The target was a group III truncated hemoglobin from Pseudomonadota.

Target sequence: MLDIAENIGRERVARIVNVFYERIQAHPTLQGPFAIVHDWPVHEEILTHFWWVTLGGKRYLDYPYAVARKHNEAGFTPELLVDWLALFREVINNELPTDLATGWIQRAEMIGQSLTYMHEVATRGGMARPGTGHPA

Starting minibinder sequence: SIADEFYDLGDKLLALEIDPQSDPEEVKRVFKEFEEFAKKQIKKHPGDKELQELLKETPDYWKKQLDSWMERHRESQ

Backbone model:
């Protein structure tokens, strides 16, 4: 299935993103790192568009989302990413039939792989994150 | 800084990797930018062997990810 976004529908993508971020705010290990989110409706609007495009949907916002930089600024680690993906898989599987859920989850895992890789390179390369990764 | 450039280019590559509608010519252009970044930083840090090894390996990682994207893009044509 090459166009998962249209088969899910934009409103359903937005609702699933909302369900996921409500779960994050109550999650024992994820709620802390996400405490820096200032405006959840704005954050969710941006992330809904991010996932819409990732799923093959046509862009409707003129706002680039720097997912790797945002995760670095939030102090996100590969260990936290494992928890994030586990929760994401649970939410997606509960909300969608298997073929659509599999497609969305596969894309999330691909993103997670690249984020983990970038984190490992940055850490091993001495590229500390701004404002939170003090050499002290 | 090297960190700022690394994340700027990494986010561009990731955005292209995840967007099935990315322009294949833009994919190639951004990957070349990353290769030039890596070459530049290796030359600027001649005494840092671990950084050099990482910067030699990282373009291969992204090439693999983007080759997979290019395969999917060609099949969808």
């Amino acid at each position: 299935m090459l166009d998962i976004a249209e088969n899910i529908g934009r409103e359903r993508v937005a609702r699933i993103v909302n369900v996921f971020y409500e779960r994050i705010q109550a999650h024992p290990t994820l709620q802390g790192p996400f405490a820096i989110v200032h405006d959840w409706p704005v954050h969710e609007e941006i992330l809904t568009h991010f996932w819409w495009v990732t799923l093959g949907g046509k862009r409707y916002l003129d706002y680039p989302y720097a997912v790797a930089r945002k995760h670095n600024e939030a102090g996100f680690t590969p260990e936290l990413l494992v928890d994030w993906l586990a929760l994401f898989r649970e939410v997606i599987n509960n909300e969608l039939p298997t073929d659509l859920a599999t497609g969305w989850i596969q894309r999330a895992e691909m993103i997670g792989q690249s984020l983990t890789y970038m984190h490992e390179v940055a850490t091993r390369g001495g590229m500390a994150r701004p404002g939170t990764g003090h050499p002290a | 800084s090297i960190a700022d450039e690394f994340y700027d280019l990494g986010d561009k590559l990731l955005a292209l990797e995840i967007d099935p509608q990315s322009d294949p010519e833009e994919v190639k252009r951004v990957f070349k930018e990353f290769e030039e970044f890596a070459k530049k930083q290796i030359k600027k840090h001649p005494g840092d062997k671990e950084l050099q090894e990482l910067l030699k390996e990282t373009p291969d990682y992204w090439k693999k990810q983007l080759d997979s994207w290019m395969e999917r893009h060609r099949e969808s044509q």

Every structure and binding outcome described here was predicted by computation, and none was measured.

The first design made three substitutions in the binder's first helix: Ile2Val, Asp8Asn and Ile18Leu. Ile2 had rested against target Met127, Asp8 had formed a salt bridge with target Arg69, and Ile18 had touched target Phe50 and Ile111. The predicted outcome for binding was a decline. Val2 and Leu18 kept their partners, Leu18 adding target Thr54, but Asn8 offered Arg69 only a neutral hydrogen bond. Losing the charge pair may have contributed, and the starting design was retained.

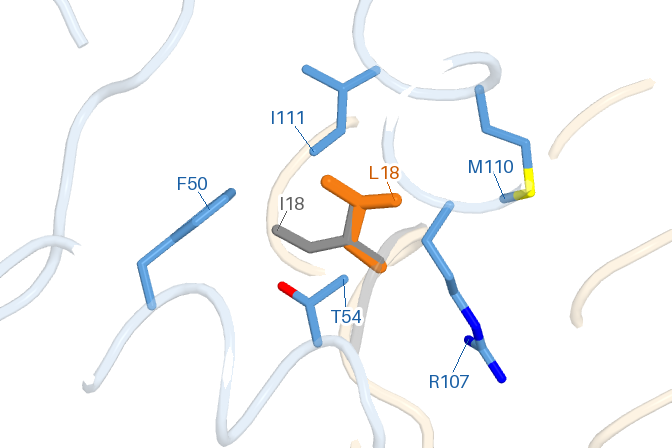
Ile18Leu near target Phe50, Thr54 and Ile111, with the old side chain gray, the new one orange and target residues blue. The close-ups each come from a single predicted structure, whose polar contacts are dashed; the text goes by what most predictions agree on, which may be fewer bonds.

The next design combined Phe6Leu with Glu50Gln and Leu54Met in the third helix. Phe6 had covered target Met118, Val121, Ala122 and Met127, while Glu50 and Leu54 had met target Arg124. Predicted recognition of the target was poorer. Gln50 traded a salt bridge for a hydrogen bond, and Met54 added target Glu120 and Val121. Leu6 and binder residues 2 and 3 all lost Met127, suggesting that the aromatic ring had helped hold this nonpolar cluster together.

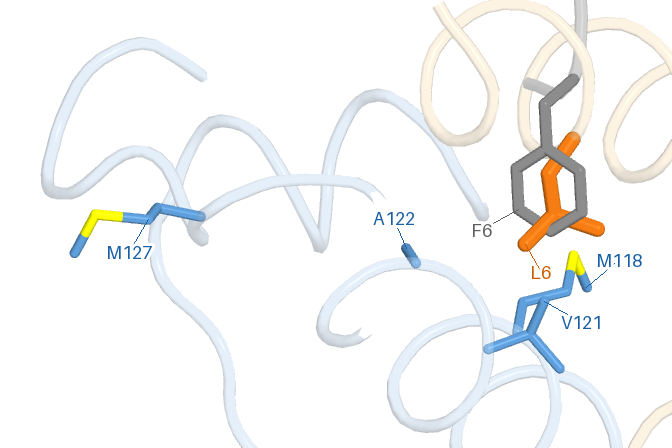
Phe6Leu beside target Met118, Val121, Ala122 and Met127.

Ile2Thr and Asp4Ser altered the binder's amino terminus, where Ile2 had met target Met127 and Asp4 had grazed target Arg69. Modelled binding worsened. Both partners stayed the same, so the contacts explained little, although threonine is a more polar neighbor for methionine and serine lacks a charge to attract arginine.

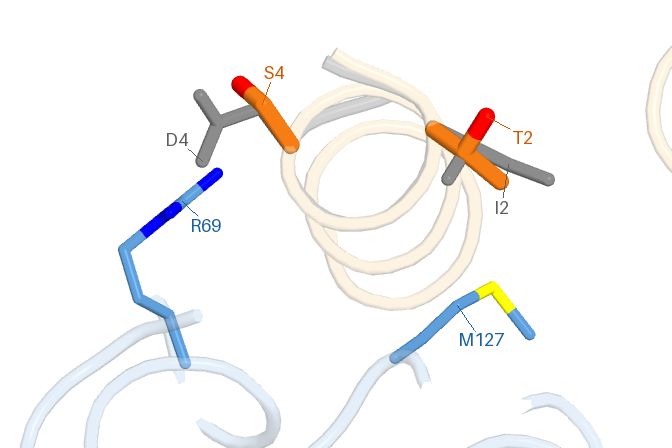
Asp4Ser and Ile2Thr with target Arg69 and Met127.

Ala3Pro and Glu57Asp replaced binder residues that had leaned on target Met127 and brushed target Tyr117, respectively. This variant was predicted to be a worse binder than the starting design. Pro3 only skimmed Met127, and the shorter Asp57 made no lasting contact. Proline's rigid backbone may have unsettled the first helix, where Glu17 also lost its hydrogen bond to target Ser114.

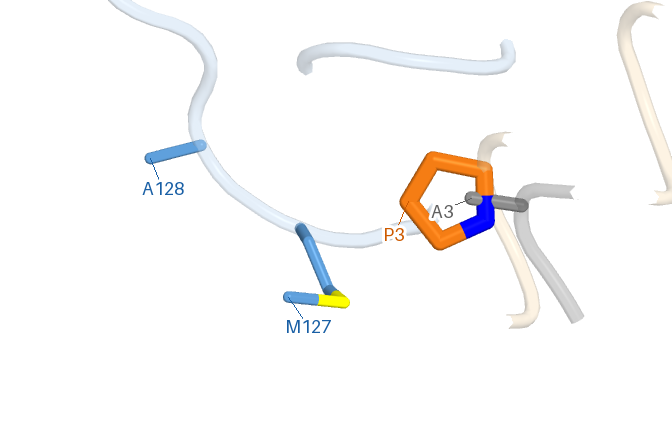
Ala3Pro beside target Met127 and Ala128.

Glu17Leu and Tyr61His changed two binder residues that had hydrogen-bonded to target Ser114. Glu17 had also touched target Met110, and Tyr61 target Tyr117. The variant was expected to bind more avidly, and it became the best design so far. Leu17 left the interface, whereas His61 kept Tyr117, bonded to Ser114 and added target Gln113. The smaller polar ring may have fitted this surface better, though its effect was not isolated.

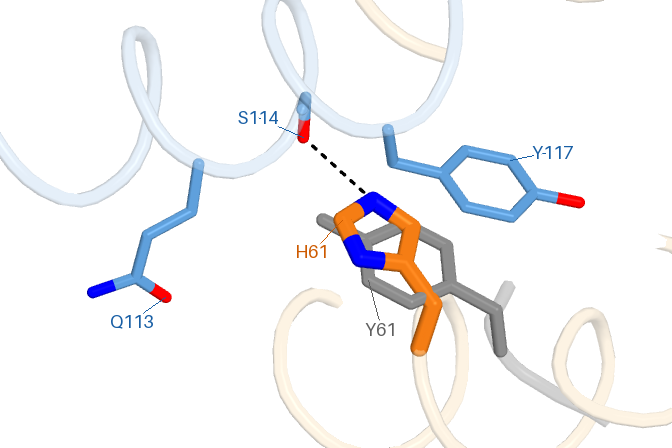
Tyr61His among target Gln113, Ser114 and Tyr117.

Tyr7Leu and Gln65Arg were tried on this new background. Binder Tyr7 had touched target Ala68, Arg69, Met118 and Ala122 and hydrogen-bonded to Asn72, while Gln65 had engaged target Met110 and Ser114. Predicted recognition about equalled that of the best design so far, which was kept. Leu7 retained Ala68, Asn72 and Ala122 without the hydrogen bond, and Arg65 bonded to target Gln113 and Ser114. Either both substitutions were tolerated or their effects cancelled.

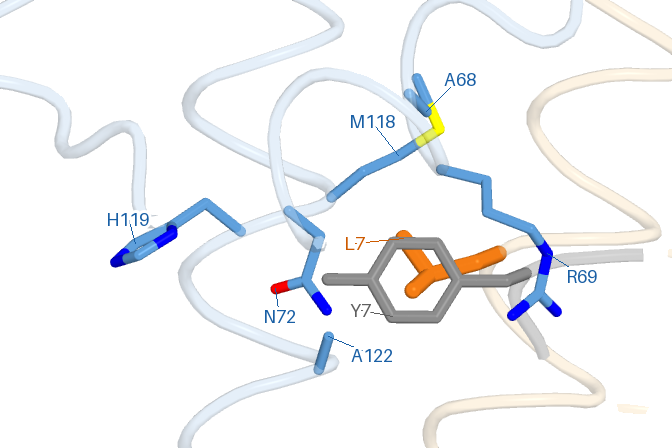
Tyr7Leu near target Ala68, Arg69, Asn72, Met118 and Ala122.

The following design carried Ile18Asn and Asp60Ala. Binder Ile18 had lain against target Phe50 and Ile111, and Asp60 had had no persistent partner. The computed outcome for binding was an improvement, and both substitutions were carried forward. Asn18 stayed beside Ile111 and hydrogen-bonded to target Arg107, so a small amide seemed to suit this partly polar site. Ala60 made no contact but could have helped indirectly, since alanine favors helices.

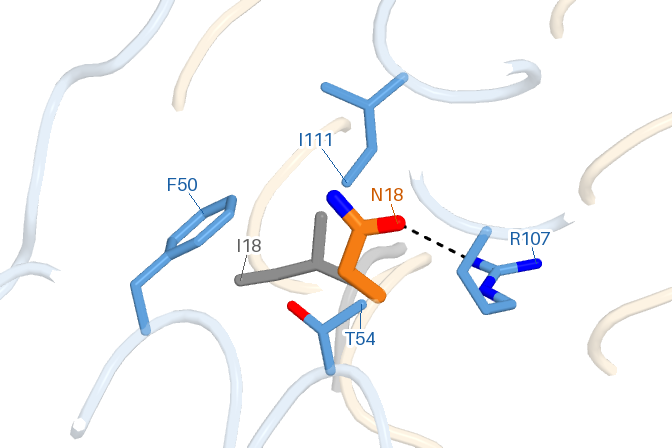
Ile18Asn near target Phe50, Arg107 and Ile111.

Ile2Leu and Arg72Phe came next. Binder Ile2 had touched target Met127, while Arg72 had bonded to the backbone of target Thr54 and sat near the like charge of target Arg107. Recognition was poorer in the model. Leu2 kept Met127, and Phe72 settled against Thr54, Leu55 and Arg107 on the target. Relieving the repulsion apparently did not offset other losses, which included the backbone bond and the contacts of binder Glu57 and Thr58 with target Tyr117.

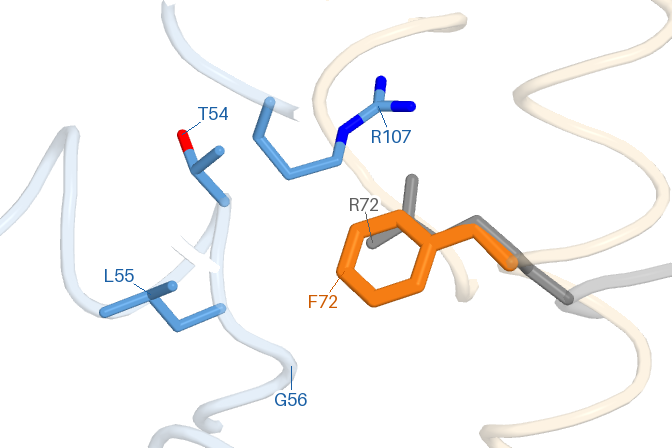
Arg72Phe beside target Thr54, Leu55 and Arg107.

Another design joined Ile2Phe, Glu50Gly and Leu54Ala. Binder Ile2 had met target Met127, Glu50 had formed a salt bridge with target Arg124, and Leu54 had covered target Glu120, Val121 and Arg124. Predicted binding improved, making this the best design so far. Phe2 lay against Met127, Ala54 kept Glu120 and Val121, and Gly50 gave up the salt bridge. Binder Asn18 also lost its bond to target Arg107. Aromatic packing against methionine, or less bulk between the facing helices, may have outweighed these losses.

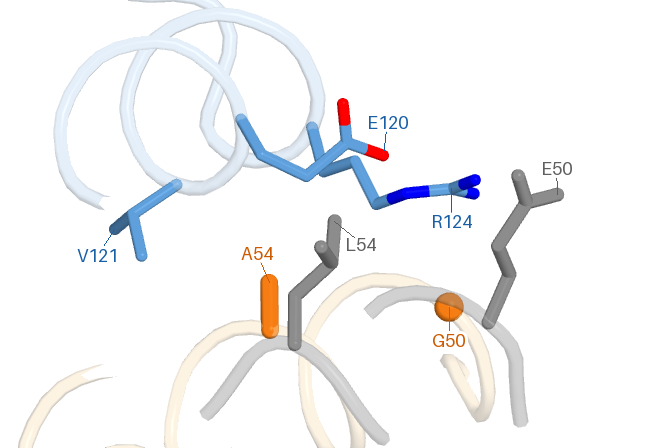
Leu54Ala and Glu50Gly facing target Glu120, Val121 and Arg124.

Tyr7Phe and Ser76Ala each removed a hydroxyl from the binder. Tyr7 had hydrogen-bonded to target Asn72 amid Ala68, Arg69, Met118 and Met127, whereas Ser76 had lain outside the interface. The variant was predicted to be about as good a binder as the best design so far and was not adopted. Phe7 preserved all the packing and Ala76 stayed clear, implying, as Leu7 had, that the hydrogen bond was dispensable.

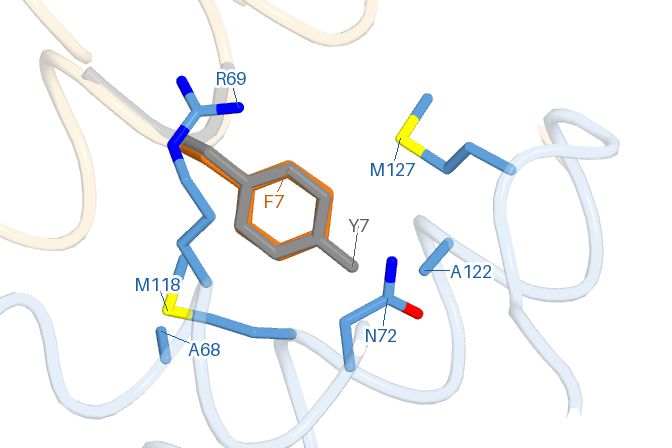
Tyr7Phe among target Ala68, Arg69, Asn72, Met118 and Met127.

Gly50Ala and Leu55Val modified the binder's third helix, where Gly50 had brushed target Arg124 and Leu55 had pressed against target Val121. This variant was expected to bind less avidly. Ala50 remained marginal, and Val55 scarcely reached Val121. Valine's shorter reach and weaker preference for helices offered a plausible explanation.

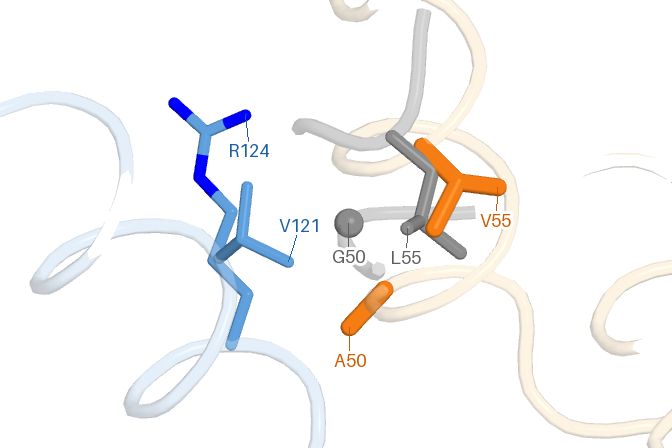
Leu55Val and Gly50Ala opposite target Val121 and Arg124.

Phe6Val, Asp11Leu and Gly50Asp were then combined. Binder Phe6 had covered target Met118, Val121 and Met127, Asp11 had hydrogen-bonded to the backbone of target Val67, Ala68 and Arg69, and Gly50 had grazed target Arg124. Predicted recognition was poorer than in the best design so far. Val6 lost Met127, and Asp50 formed no salt bridge. Leu11 touched Ala68, Arg69 and Met118 but could not accept hydrogen bonds, probably a costly exchange.

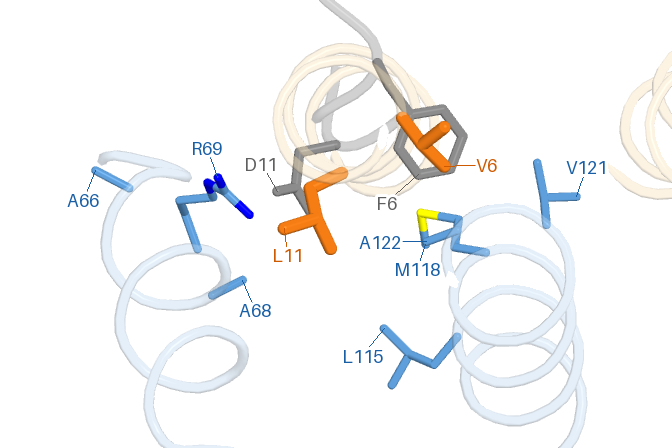
Asp11Leu and Phe6Val near target Ala68, Arg69, Met118 and Val121.

Gly10Leu was paired with Gln65Arg. Binder Gly10 had lightly touched target Met118, and Gln65 had rested on target Met110. The predicted outcome was a large decline in binding. Leu10 pressed against target Ala68 and Met118, while Arg65 kept Met110 and bonded to target Ser114. Because Arg65 had appeared earlier without net harm, albeit on another background, the likelier cause was leucine crowding a space suited to glycine.

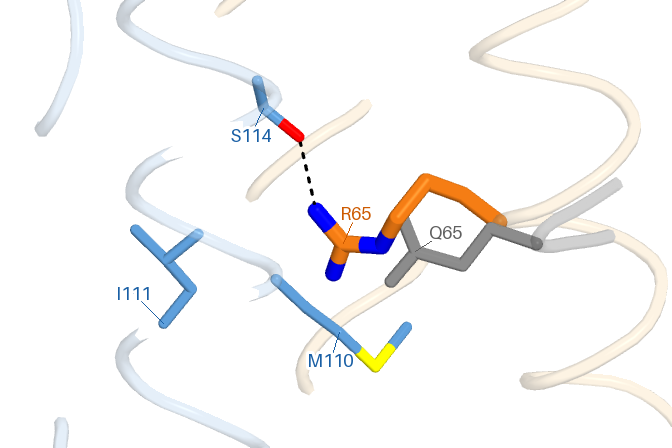
Gln65Arg beside target Met110, Ile111 and Ser114.

The next substitutions were Ala3Glu, Phe6Ile and Asp19Asn. Binder Ala3 and Phe6 had shared target Met127, and Asp19, in the loop after the first helix, had touched target Val53 and formed a salt bridge with Arg59. Computed recognition was poorer. Glu3 lost Met127, Ile6 held only target Val121, and Asn19 kept Val53 without the salt bridge. Either the thinner nonpolar cluster or the missing charge could have been responsible.

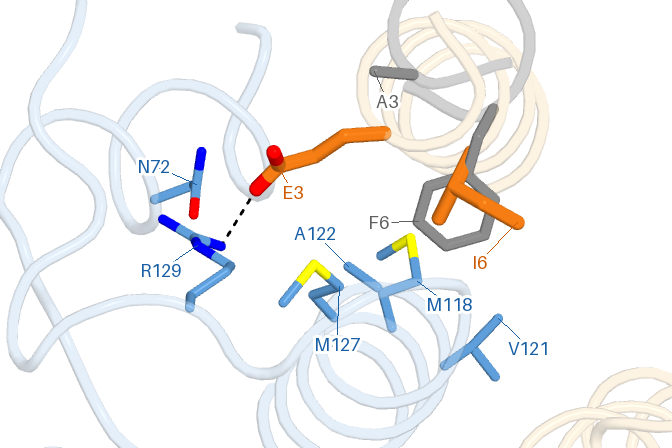
Phe6Ile and Ala3Glu near target Asn72, Val121, Ala122 and Met127.

Asp11Trp and Thr58Ile replaced two binder residues that had bonded to the target's backbone, Asp11 at Val67 through Arg69 and Thr58 at Tyr117. Predicted binding worsened. Trp11 spread over target Ala68, Asn72, Leu115 and Met118, and Ile58 over Tyr117, Met118 and Val121. The broader nonpolar contact seemingly could not replace the lost hydrogen bonds.

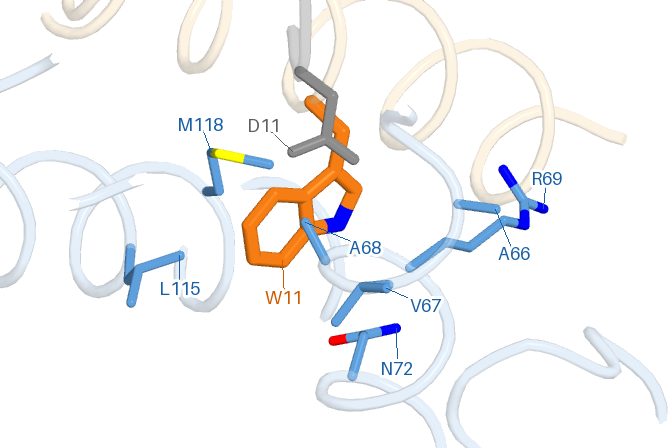
Asp11Trp near target Val67, Ala68, Arg69, Leu115 and Met118.

Phe6Leu returned, now with Leu51His. Binder Phe6 had spanned target Met118, Val121 and Met127, and Leu51 had lain along target Arg124. The variant was modelled as a worse binder than the best design so far. His51 kept Arg124 and added target Gly125, but Leu6 again fell short of Met127, as did binder Ala3 and Tyr7. This recurring loss pointed to the missing ring, although histidine may also have contributed.

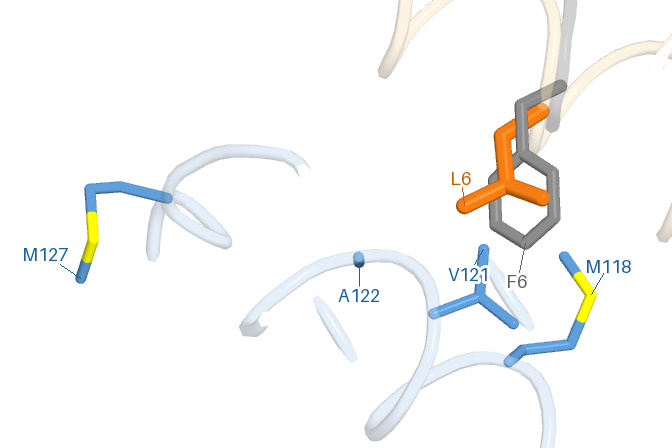
Phe6Leu with target Met118, Val121, Ala122 and Met127.

Phe6Thr and Asp11Ala shortened the binder side chains that had covered target Met118, Val121 and Met127 and bonded to the target backbone at Val67 through Arg69. This design was expected to bind far less avidly. Thr6 touched only target Val121 and Ala122, and Ala11 made merely glancing contacts. The first helix had probably lost a nonpolar and a polar anchor together.

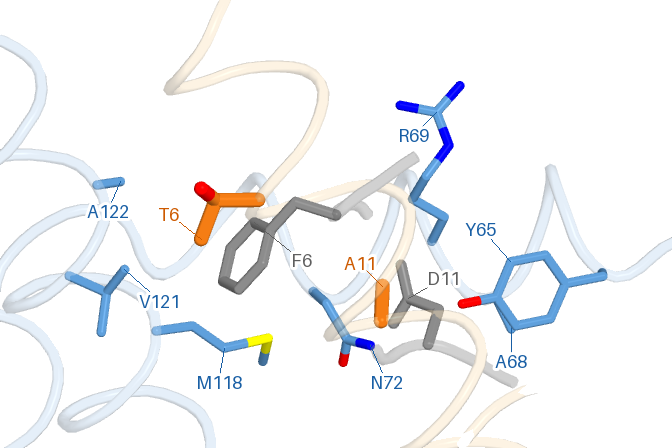
Asp11Ala and Phe6Thr near target Ala68, Arg69, Met118 and Val121.

Asp4Ala, Asp8Glu and Leu51Asn were also tested. In the best design so far, both aspartates had formed salt bridges with target Arg69, and Leu51 had rested against target Arg124. Predicted recognition was far poorer. Neither Ala4 nor Glu8 held a target contact, and Asn51 only grazed Arg124 and Gly125. Glutamate's failure to keep the salt bridge suggested that geometry mattered as well as charge, though no single substitution could be blamed.

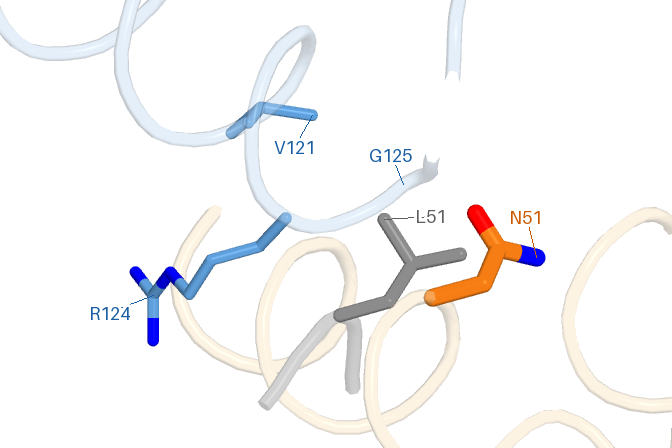
Leu51Asn beside target Val121, Arg124 and Gly125.

The best design overall was therefore the ninth, which carried Ile2Phe, Glu17Leu, Ile18Asn, Glu50Gly, Leu54Ala, Asp60Ala and Tyr61His. It was predicted to bind far better than the starting design, with a confidently modelled interface.

Final sequence: SFADEFYDLGDKLLALLNDPQSDPEEVKRVFKEFEEFAKKQIKKHPGDKGLQEALKETPAHWKKQLDSWMERHRESQ

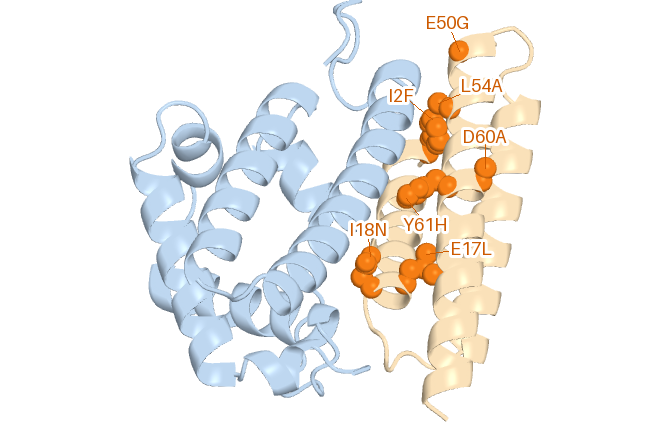
The final complex, with the target pale blue, the binder pale orange and side chains differing from the start shown as orange spheres.

Since substitutions always came in groups, preferences at single positions remained inferences. On the binder's first helix, the predictions favored Phe2, Ala3 and especially Phe6 against the nonpolar target patch formed by Met118, Val121 and Met127. They also favored Asp11 to bond the target backbone from Val67 to Arg69, Asp4 and Asp8 to pair with target Arg69, and Asp19 in the adjoining loop to pair with target Arg59. Binder position 7 accepted tyrosine, phenylalanine or leucine, and position 18 appeared to suit a small amide.

On the third helix, the predictions favored small residues at 50 and 54, leucines at 51 and 55 against target Arg124 and Val121, and Thr58 and His61 as hydrogen-bonding partners for target Tyr117 and Ser114. They argued against bulk at binder position 10, smaller side chains at 6, stripping the acidic residues from around target Arg69, and trading hydrogen bonds to the target's backbone for extra nonpolar surface.